This site poses a mixed chemical problem: a binder has to cover exposed hydrophobic side chains on a helix and a neighboring strand while also accommodating the charged groups around them. The target is a UspA-family nucleotide-binding protein from Halobacteria, possibly a single domain of it, and the binder is an antibody Fv. Every structure and outcome here comes from computation, with nothing measured at the bench.

Target: MYTDILIPTDGSQGAKAALEHSIEIASKWDATLHTLYVADARLARSGPLLETLRGEGRKAVRDVEVTGIQVGLAVVTEIVEGNPHEEILDYVTEYGIDIVIMGTTAGQVSTES

Starting Fv: VH: QVQLVQSGAEVKKPGSSVKVSCKASGGSSVIRNASWVRQAPGQGLEWMGWINLNRRKTNYAQKFQGRVIITADESSNTAYMELNSLKSEDTAVYYCAKAVQTYGSRRAGIEAALIIIWGQGTMVTVSS VL: DIVLTQTPLSLPVSLGDQASISCRSSQSLLDSNGDTYLHWYLQKPGQSPKLLIYKVSTRLSGVPDRFSGSGSGTDFTLKISRVEAEDLGVYFCSQTYYDDGITFGAGTKLELK

Numbering runs sequentially along each chain. Binder residues are marked VH or VL, and all others belong to the target.

## Candidate 1

VH Asn54Arg with VH Arg106Pro leaves predicted affinity about the same. In CDR-H2, the arginine reaches further than asparagine, forming a salt bridge with Asp4 and hydrogen bonds to Thr32 and the Thr3 backbone. In CDR-H3, proline extends the packing from Tyr95 to Val76 and Glu78. VH Lys98 loses its hydrogen bond to the Gly72 backbone, perhaps offsetting these gains. The starting Fv remains the working design.

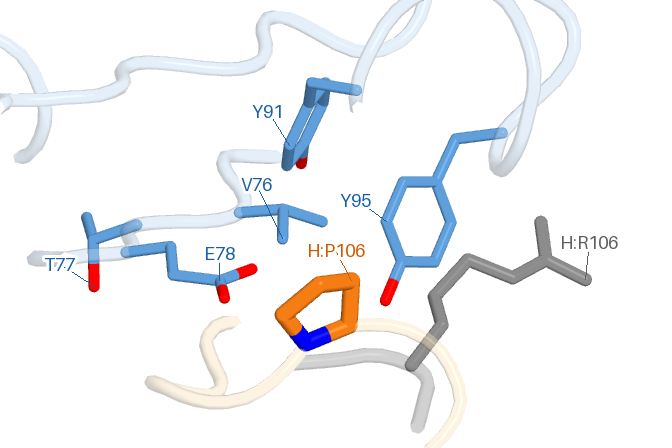
VH Arg106Pro near Val76, Glu78 and Tyr95, with the old side chain gray, the new one orange and target residues blue. Only one of the repeated predictions is pictured each time, with dashes for its possible hydrogen bonds; the description keeps to bonds found in a majority of the models.

## Candidate 2

The calculation is indifferent to VH Arg106Tyr plus VL Thr58Val. The tyrosine only grazes Tyr95, where arginine packed. In CDR-L2, valine still lies against Arg62 but lacks threonine's hydrogen-bonding hydroxyl. A new salt bridge from VH Arg55 to Asp4 may compensate. Neither mutation is kept.

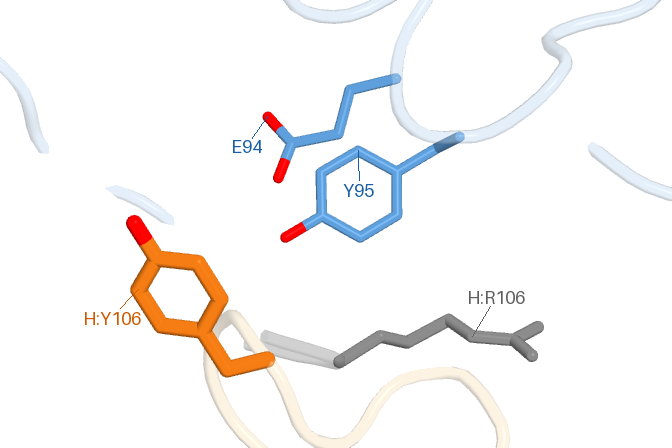
VH Arg106Tyr beside Glu94 and Tyr95.

## Candidate 3

VH Arg32Glu, VH Ser105His and VH Leu114Val together make little predicted difference and are dropped. The histidine's backbone hydrogen-bonds to Thr77 and Glu78, which serine hardly reached. Against that, the CDR-H1 glutamate puts negative charge beside Asp30, VH Lys98 loses its salt bridge there, and the shorter valine withdraws from Ile69.

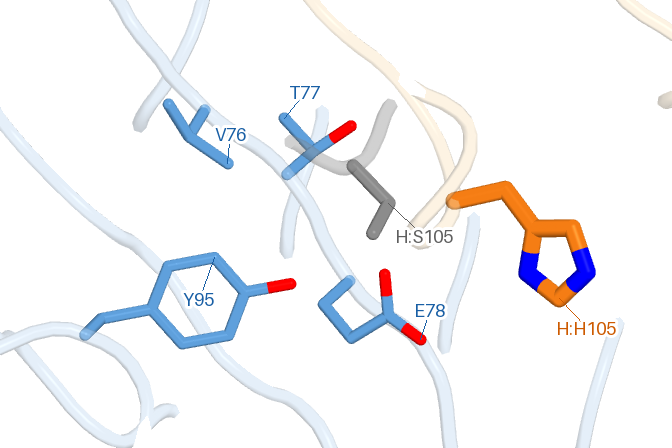
VH Ser105His near Thr77, Glu78 and Tyr95.

## Candidate 4

With VH Asn54Arg and VH Val100Pro, predicted affinity is much lower. No reliable complex emerges, so there are no new contacts to read. Since the arginine was tolerated in candidate 1, suspicion falls on proline. It replaces a valine packed against Leu73 and Ala74, and could distort the adjacent backbone pairing of VH Gln101 with Val75.

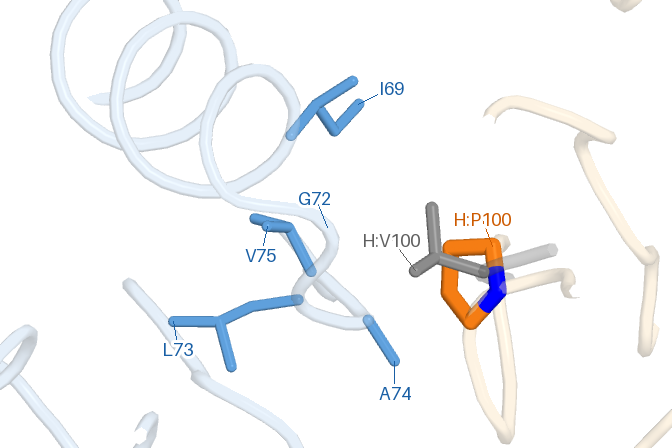
VH Val100Pro with Ile69, Leu73, Ala74 and Val75.

## Candidate 5

VH Tyr103Phe with VL Leu60Arg is disfavored by the calculation. Tyrosine packed on Val76 and paired its backbone with Thr77, whereas phenylalanine merely brushes the strand. VL position 60 stays peripheral, but nearby VL Tyr54 loses its hold on Val66. Either mutation could be responsible.

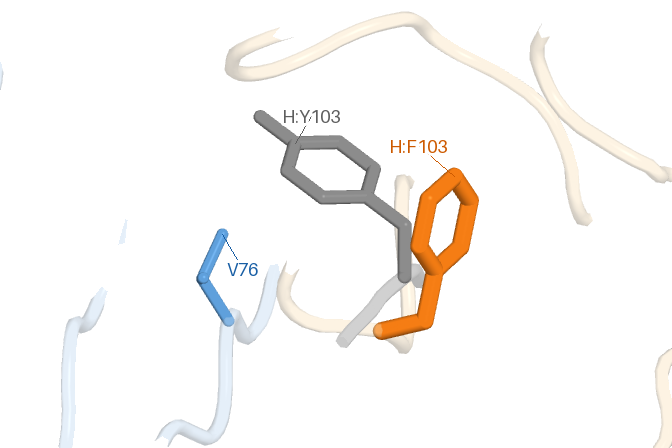
VH Tyr103Phe beside Val76.

## Candidate 6

Predicted affinity holds roughly steady with VH Thr102Pro and VL Tyr54Leu, and neither is retained. Proline gives up threonine's packing on Ile69, although VH Ile116 picks up that residue. At the VL framework position, leucine still covers Glu65 and Ile69 without tyrosine's hydrogen bonds, suggesting that packing is much of this position's job.

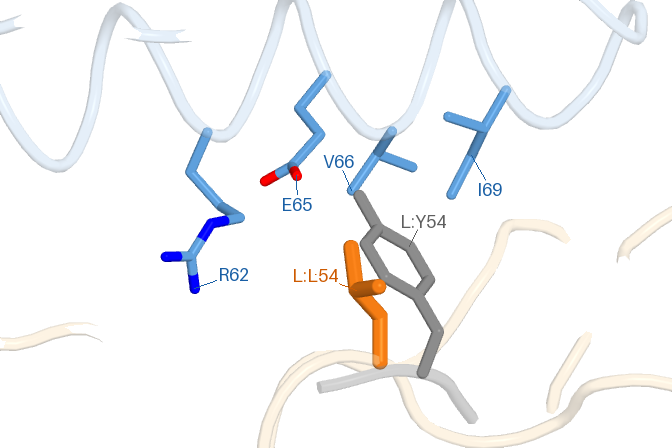
VL Tyr54Leu facing Glu65, Val66 and Ile69.

## Candidate 7

VH Arg32Lys plus VH Ser105Tyr comes out about level in the calculation. Lysine keeps the charge but loses arginine's packing on Asp30. Tyrosine fills more space than serine, lying against Glu78 and Tyr95 and hydrogen-bonding to the latter. The effects may cancel, and the working design stands.

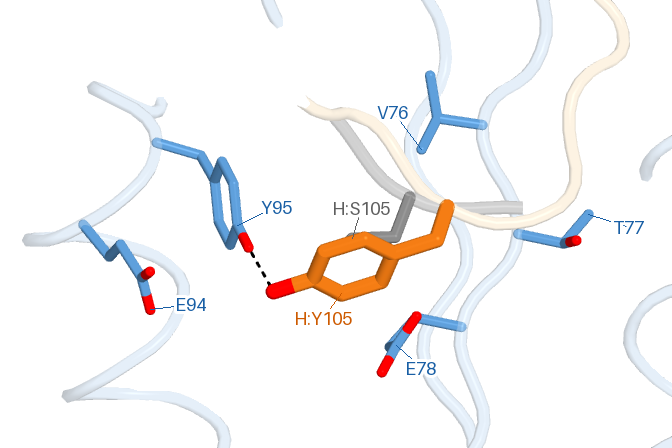
VH Ser105Tyr near Glu78 and Tyr95.

## Candidate 8

Combining VH Arg32Gly and VH Leu114Pro lowers predicted affinity. Glycine swaps side-chain packing on Asp30 for a backbone hydrogen bond, and other polar contacts appear nearby. However, proline scarcely reaches Ile69, VH Ile116 leaves Gly72, and VL Tyr54 leaves Val66. Lost packing along the helix plausibly outweighs the polar gains.

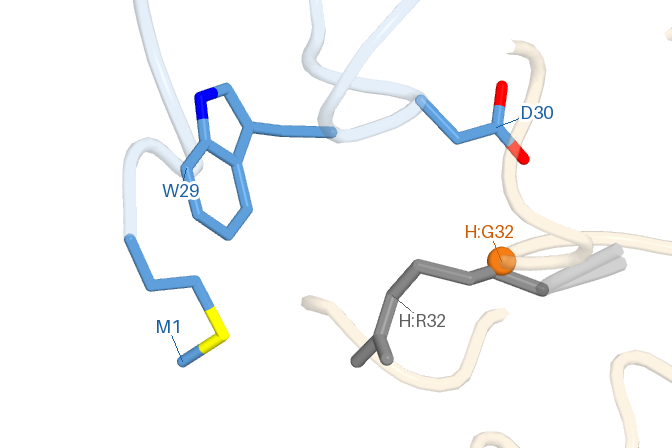
VH Arg32Gly next to Trp29 and Asp30.

## Candidate 9

VH Asn54Arg, VH Thr102Ile and VH Arg106Pro are strongly disfavored, yielding no trustworthy model of the complex. This is candidate 1 plus the isoleucine, so that mutation accounts for the drop in this background. Threonine packed on Ile69, and the larger side chain may not fit there.

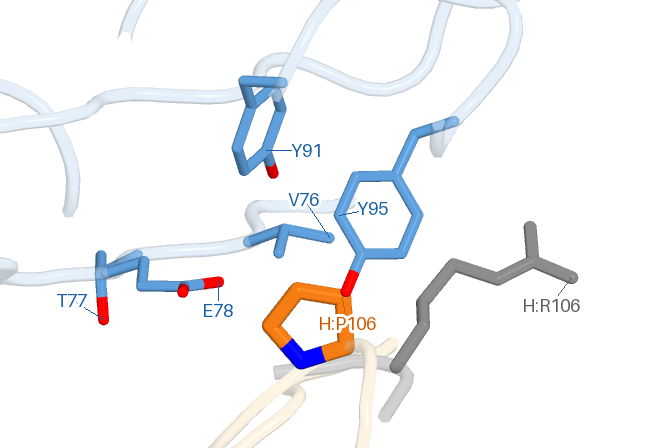
VH Arg106Pro with Val76, Glu78, Tyr91 and Tyr95.

## Candidate 10

Predicted affinity is higher with VH Arg32Asn and VH Asn54Arg. The backbone at VH position 32 now hydrogen-bonds to Asp30, replacing a packing contact. VH Arg54 packs on Thr3 and hydrogen-bonds to the backbones of Trp29 and Asp30, which asparagine did not do. Arginine's long, donor-rich side chain suits exposed carbonyls, and the smaller neighbor may give it room. Both mutations enter the working design.

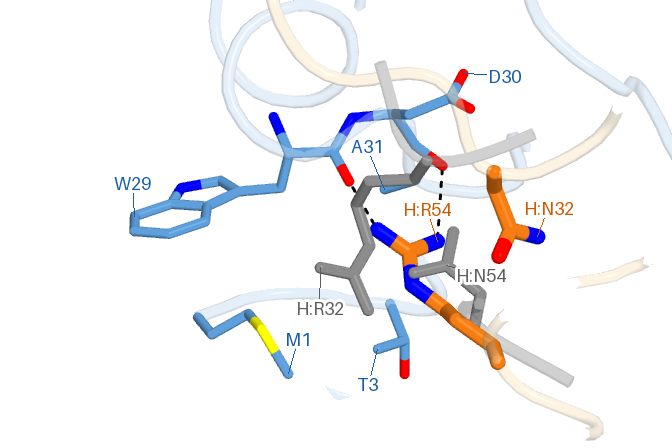
VH Asn54Arg and VH Arg32Asn around Thr3, Trp29 and Asp30.

## Candidate 11

The calculation favors VH Gly104Ser with VH Ile116Val, and both are carried forward. The contacts don't explain why. Serine, like glycine, only skims Val76 and Thr77, while valine touches Gly72 less than isoleucine did. Serine might restrain CDR-H3 in a useful shape, but that is conjecture.

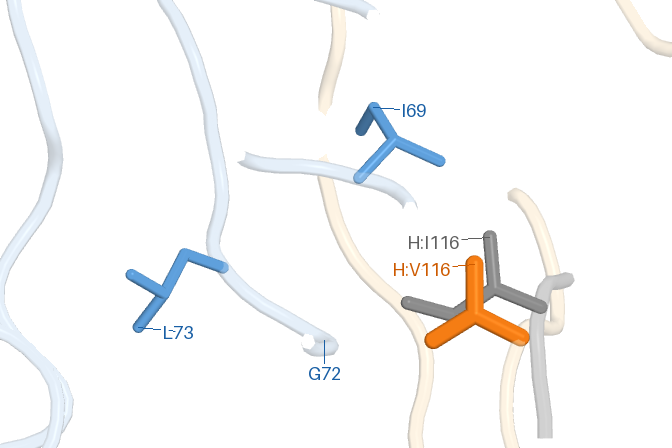
VH Ile116Val near Ile69, Gly72 and Leu73.

## Candidate 12

VH Ser28Glu and VL Ser57Asp produce no clear predicted change and are set aside. In CDR-H1, glutamate trades a hydrogen bond to the Ser27 backbone for packing on Lys28. The CDR-L2 aspartate comes just within reach of Arg62. Both acids approach positive residues, yet neither forms a salt bridge.

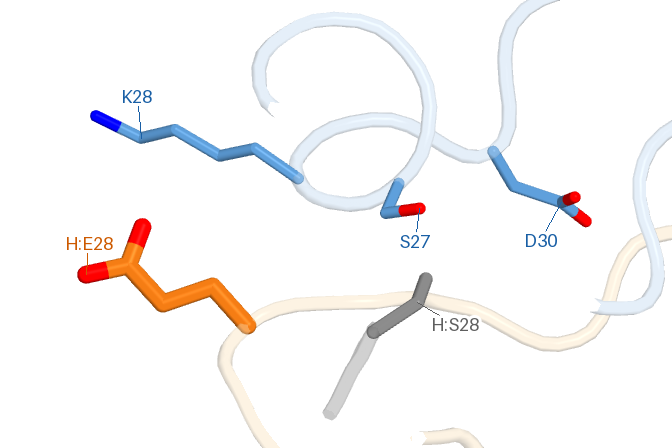
VH Ser28Glu near Ser27, Lys28 and Asp30.

## Candidate 13

Predicted affinity falls sharply with VH Ser28Tyr, VH Lys98Ser and VH Ser105Leu. Tyrosine packs on Ser27 and Lys28 in place of a hydrogen bond. Shortening the lysine removes both the Asp30 salt bridge and the Gly72 backbone bond. VH Ser105, by now well engaged, had bonded to Thr77, Glu78 and Tyr95, and leucine keeps only a backbone bond to Glu78, plus some packing. These polar losses probably add up.

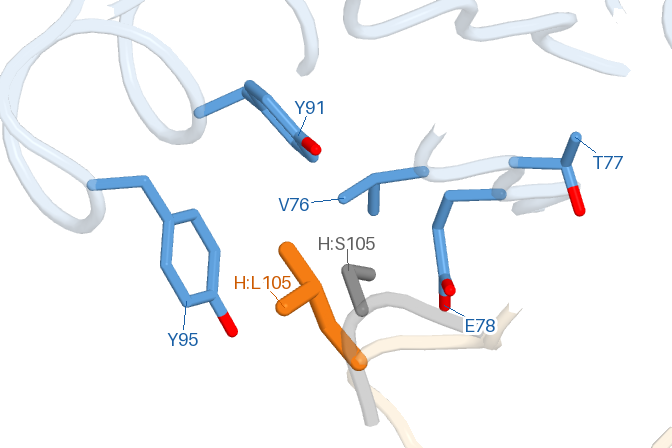
VH Ser105Leu among Val76, Glu78, Tyr91 and Tyr95.

## Candidate 14

VH Thr102Val with VH Arg106Pro gives lower predicted affinity. Valine packs on Ile69 as threonine did. Proline covers Val76, Tyr91 and Tyr95 but sacrifices the Glu78 salt bridge that arginine makes in this working design. That loss could matter, as could the valine, given isoleucine's result at the same position.

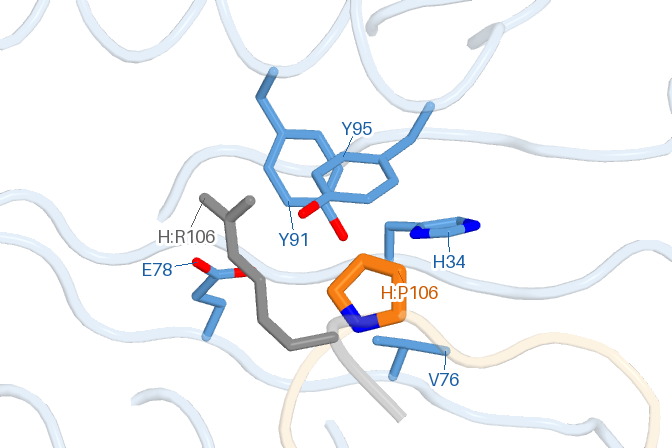
VH Arg106Pro near Val76, Glu78, Tyr91 and Tyr95, with the old binder overlaid on the new pose.

## Candidate 15

VH Ser29Leu, VH Tyr103Lys and VH Arg106Pro raise predicted affinity, and all three join the working design. VH Tyr103 had drifted to the edge of contact, whereas lysine pairs its backbone with Val75 and Thr77. Proline again gives up the salt bridge, this time packing on Val76, Glu78, Tyr91 and Tyr95. Leucine makes no lasting contact, though its CDR-H1 neighbors close around Asp30. Better strand pairing is a plausible explanation, but no single mutation can take the credit.

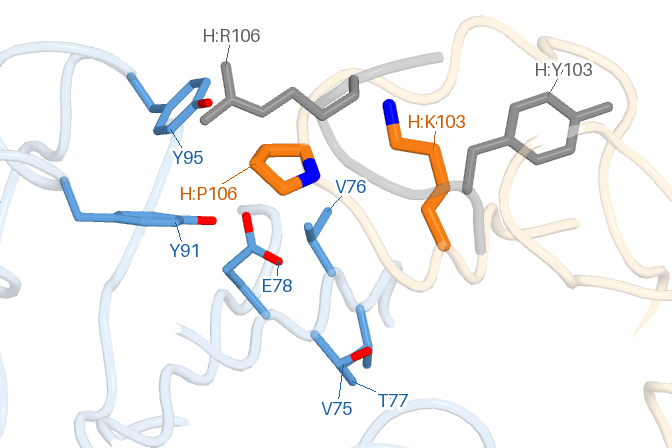
VH Arg106Pro and VH Tyr103Lys along Val75 to Glu78, Tyr91 and Tyr95, with the old binder overlaid on the new pose.

## Candidate 16

VH Lys98Ile, VH Ser104Thr and VL Tyr54Pro are heavily disfavored by the calculation, and no dependable pose results. Isoleucine cannot supply lysine's bonds to Asp30 and Gly72. Proline removes the ring covering Glu65, Val66 and Ile69 and may disturb the framework. Threonine replaces a serine with little contact, making it the least obvious suspect.

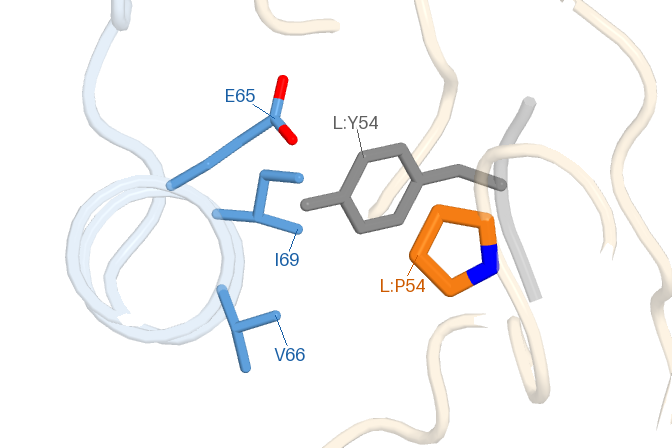
VL Tyr54Pro with Glu65, Val66 and Ile69.

## What the target wants

Candidate 15 is the best design overall, with a confidently modelled interface and predicted affinity far above the start. It carries Ser29Leu, Arg32Asn, Asn54Arg, Tyr103Lys, Gly104Ser, Arg106Pro and Ile116Val, all in VH.

Final Fv: VH: QVQLVQSGAEVKKPGSSVKVSCKASGGSLVINNASWVRQAPGQGLEWMGWINLRRRKTNYAQKFQGRVIITADESSNTAYMELNSLKSEDTAVYYCAKAVQTKSSPRAGIEAALIVIWGQGTMVTVSS VL: DIVLTQTPLSLPVSLGDQASISCRSSQSLLDSNGDTYLHWYLQKPGQSPKLLIYKVSTRLSGVPDRFSGSGSGTDFTLKISRVEAEDLGVYFCSQTYYDDGITFGAGTKLELK

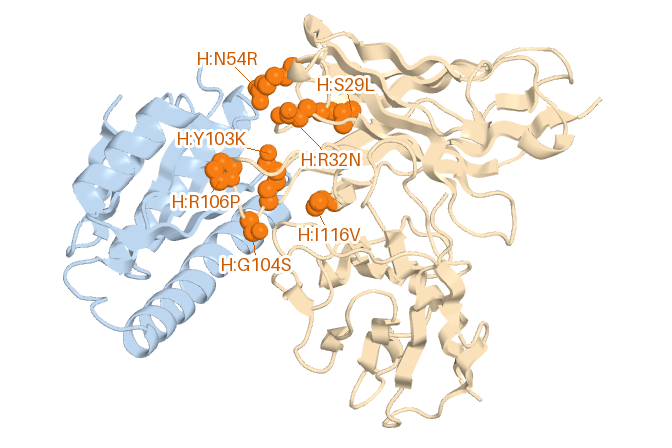
The whole final complex, target pale blue and binder pale orange, with side chains that differ from the start as orange spheres.

The predictions favor a CDR-H3 that pairs with the target strand, using the backbones of VH Gln101, Lys103 and Ser105 against Val75 and Thr77. Compact nonpolar side chains flank this pairing: VH Val100 on Ile69 and Gly72 to Ala74, and VH Pro106 against Val76, Tyr91 and Tyr95, although that proline was favored in only one combination.

Around Asp30, the preference is for hydrogen-bond donors and positive charge, supplied by VH Asn32, Arg54 and Lys98. The helix takes a bulky side chain at VL position 54, with VL Lys55 and VH Thr102 bonding to Glu65.

The clearest thing to avoid is isoleucine at VH position 102. Replacing VH Lys98, or putting proline at VH position 100 or VL position 54, also looks risky, though each was tested only alongside other mutations. Extra contacts at the rim often brought no predicted gain when contacts elsewhere were lost.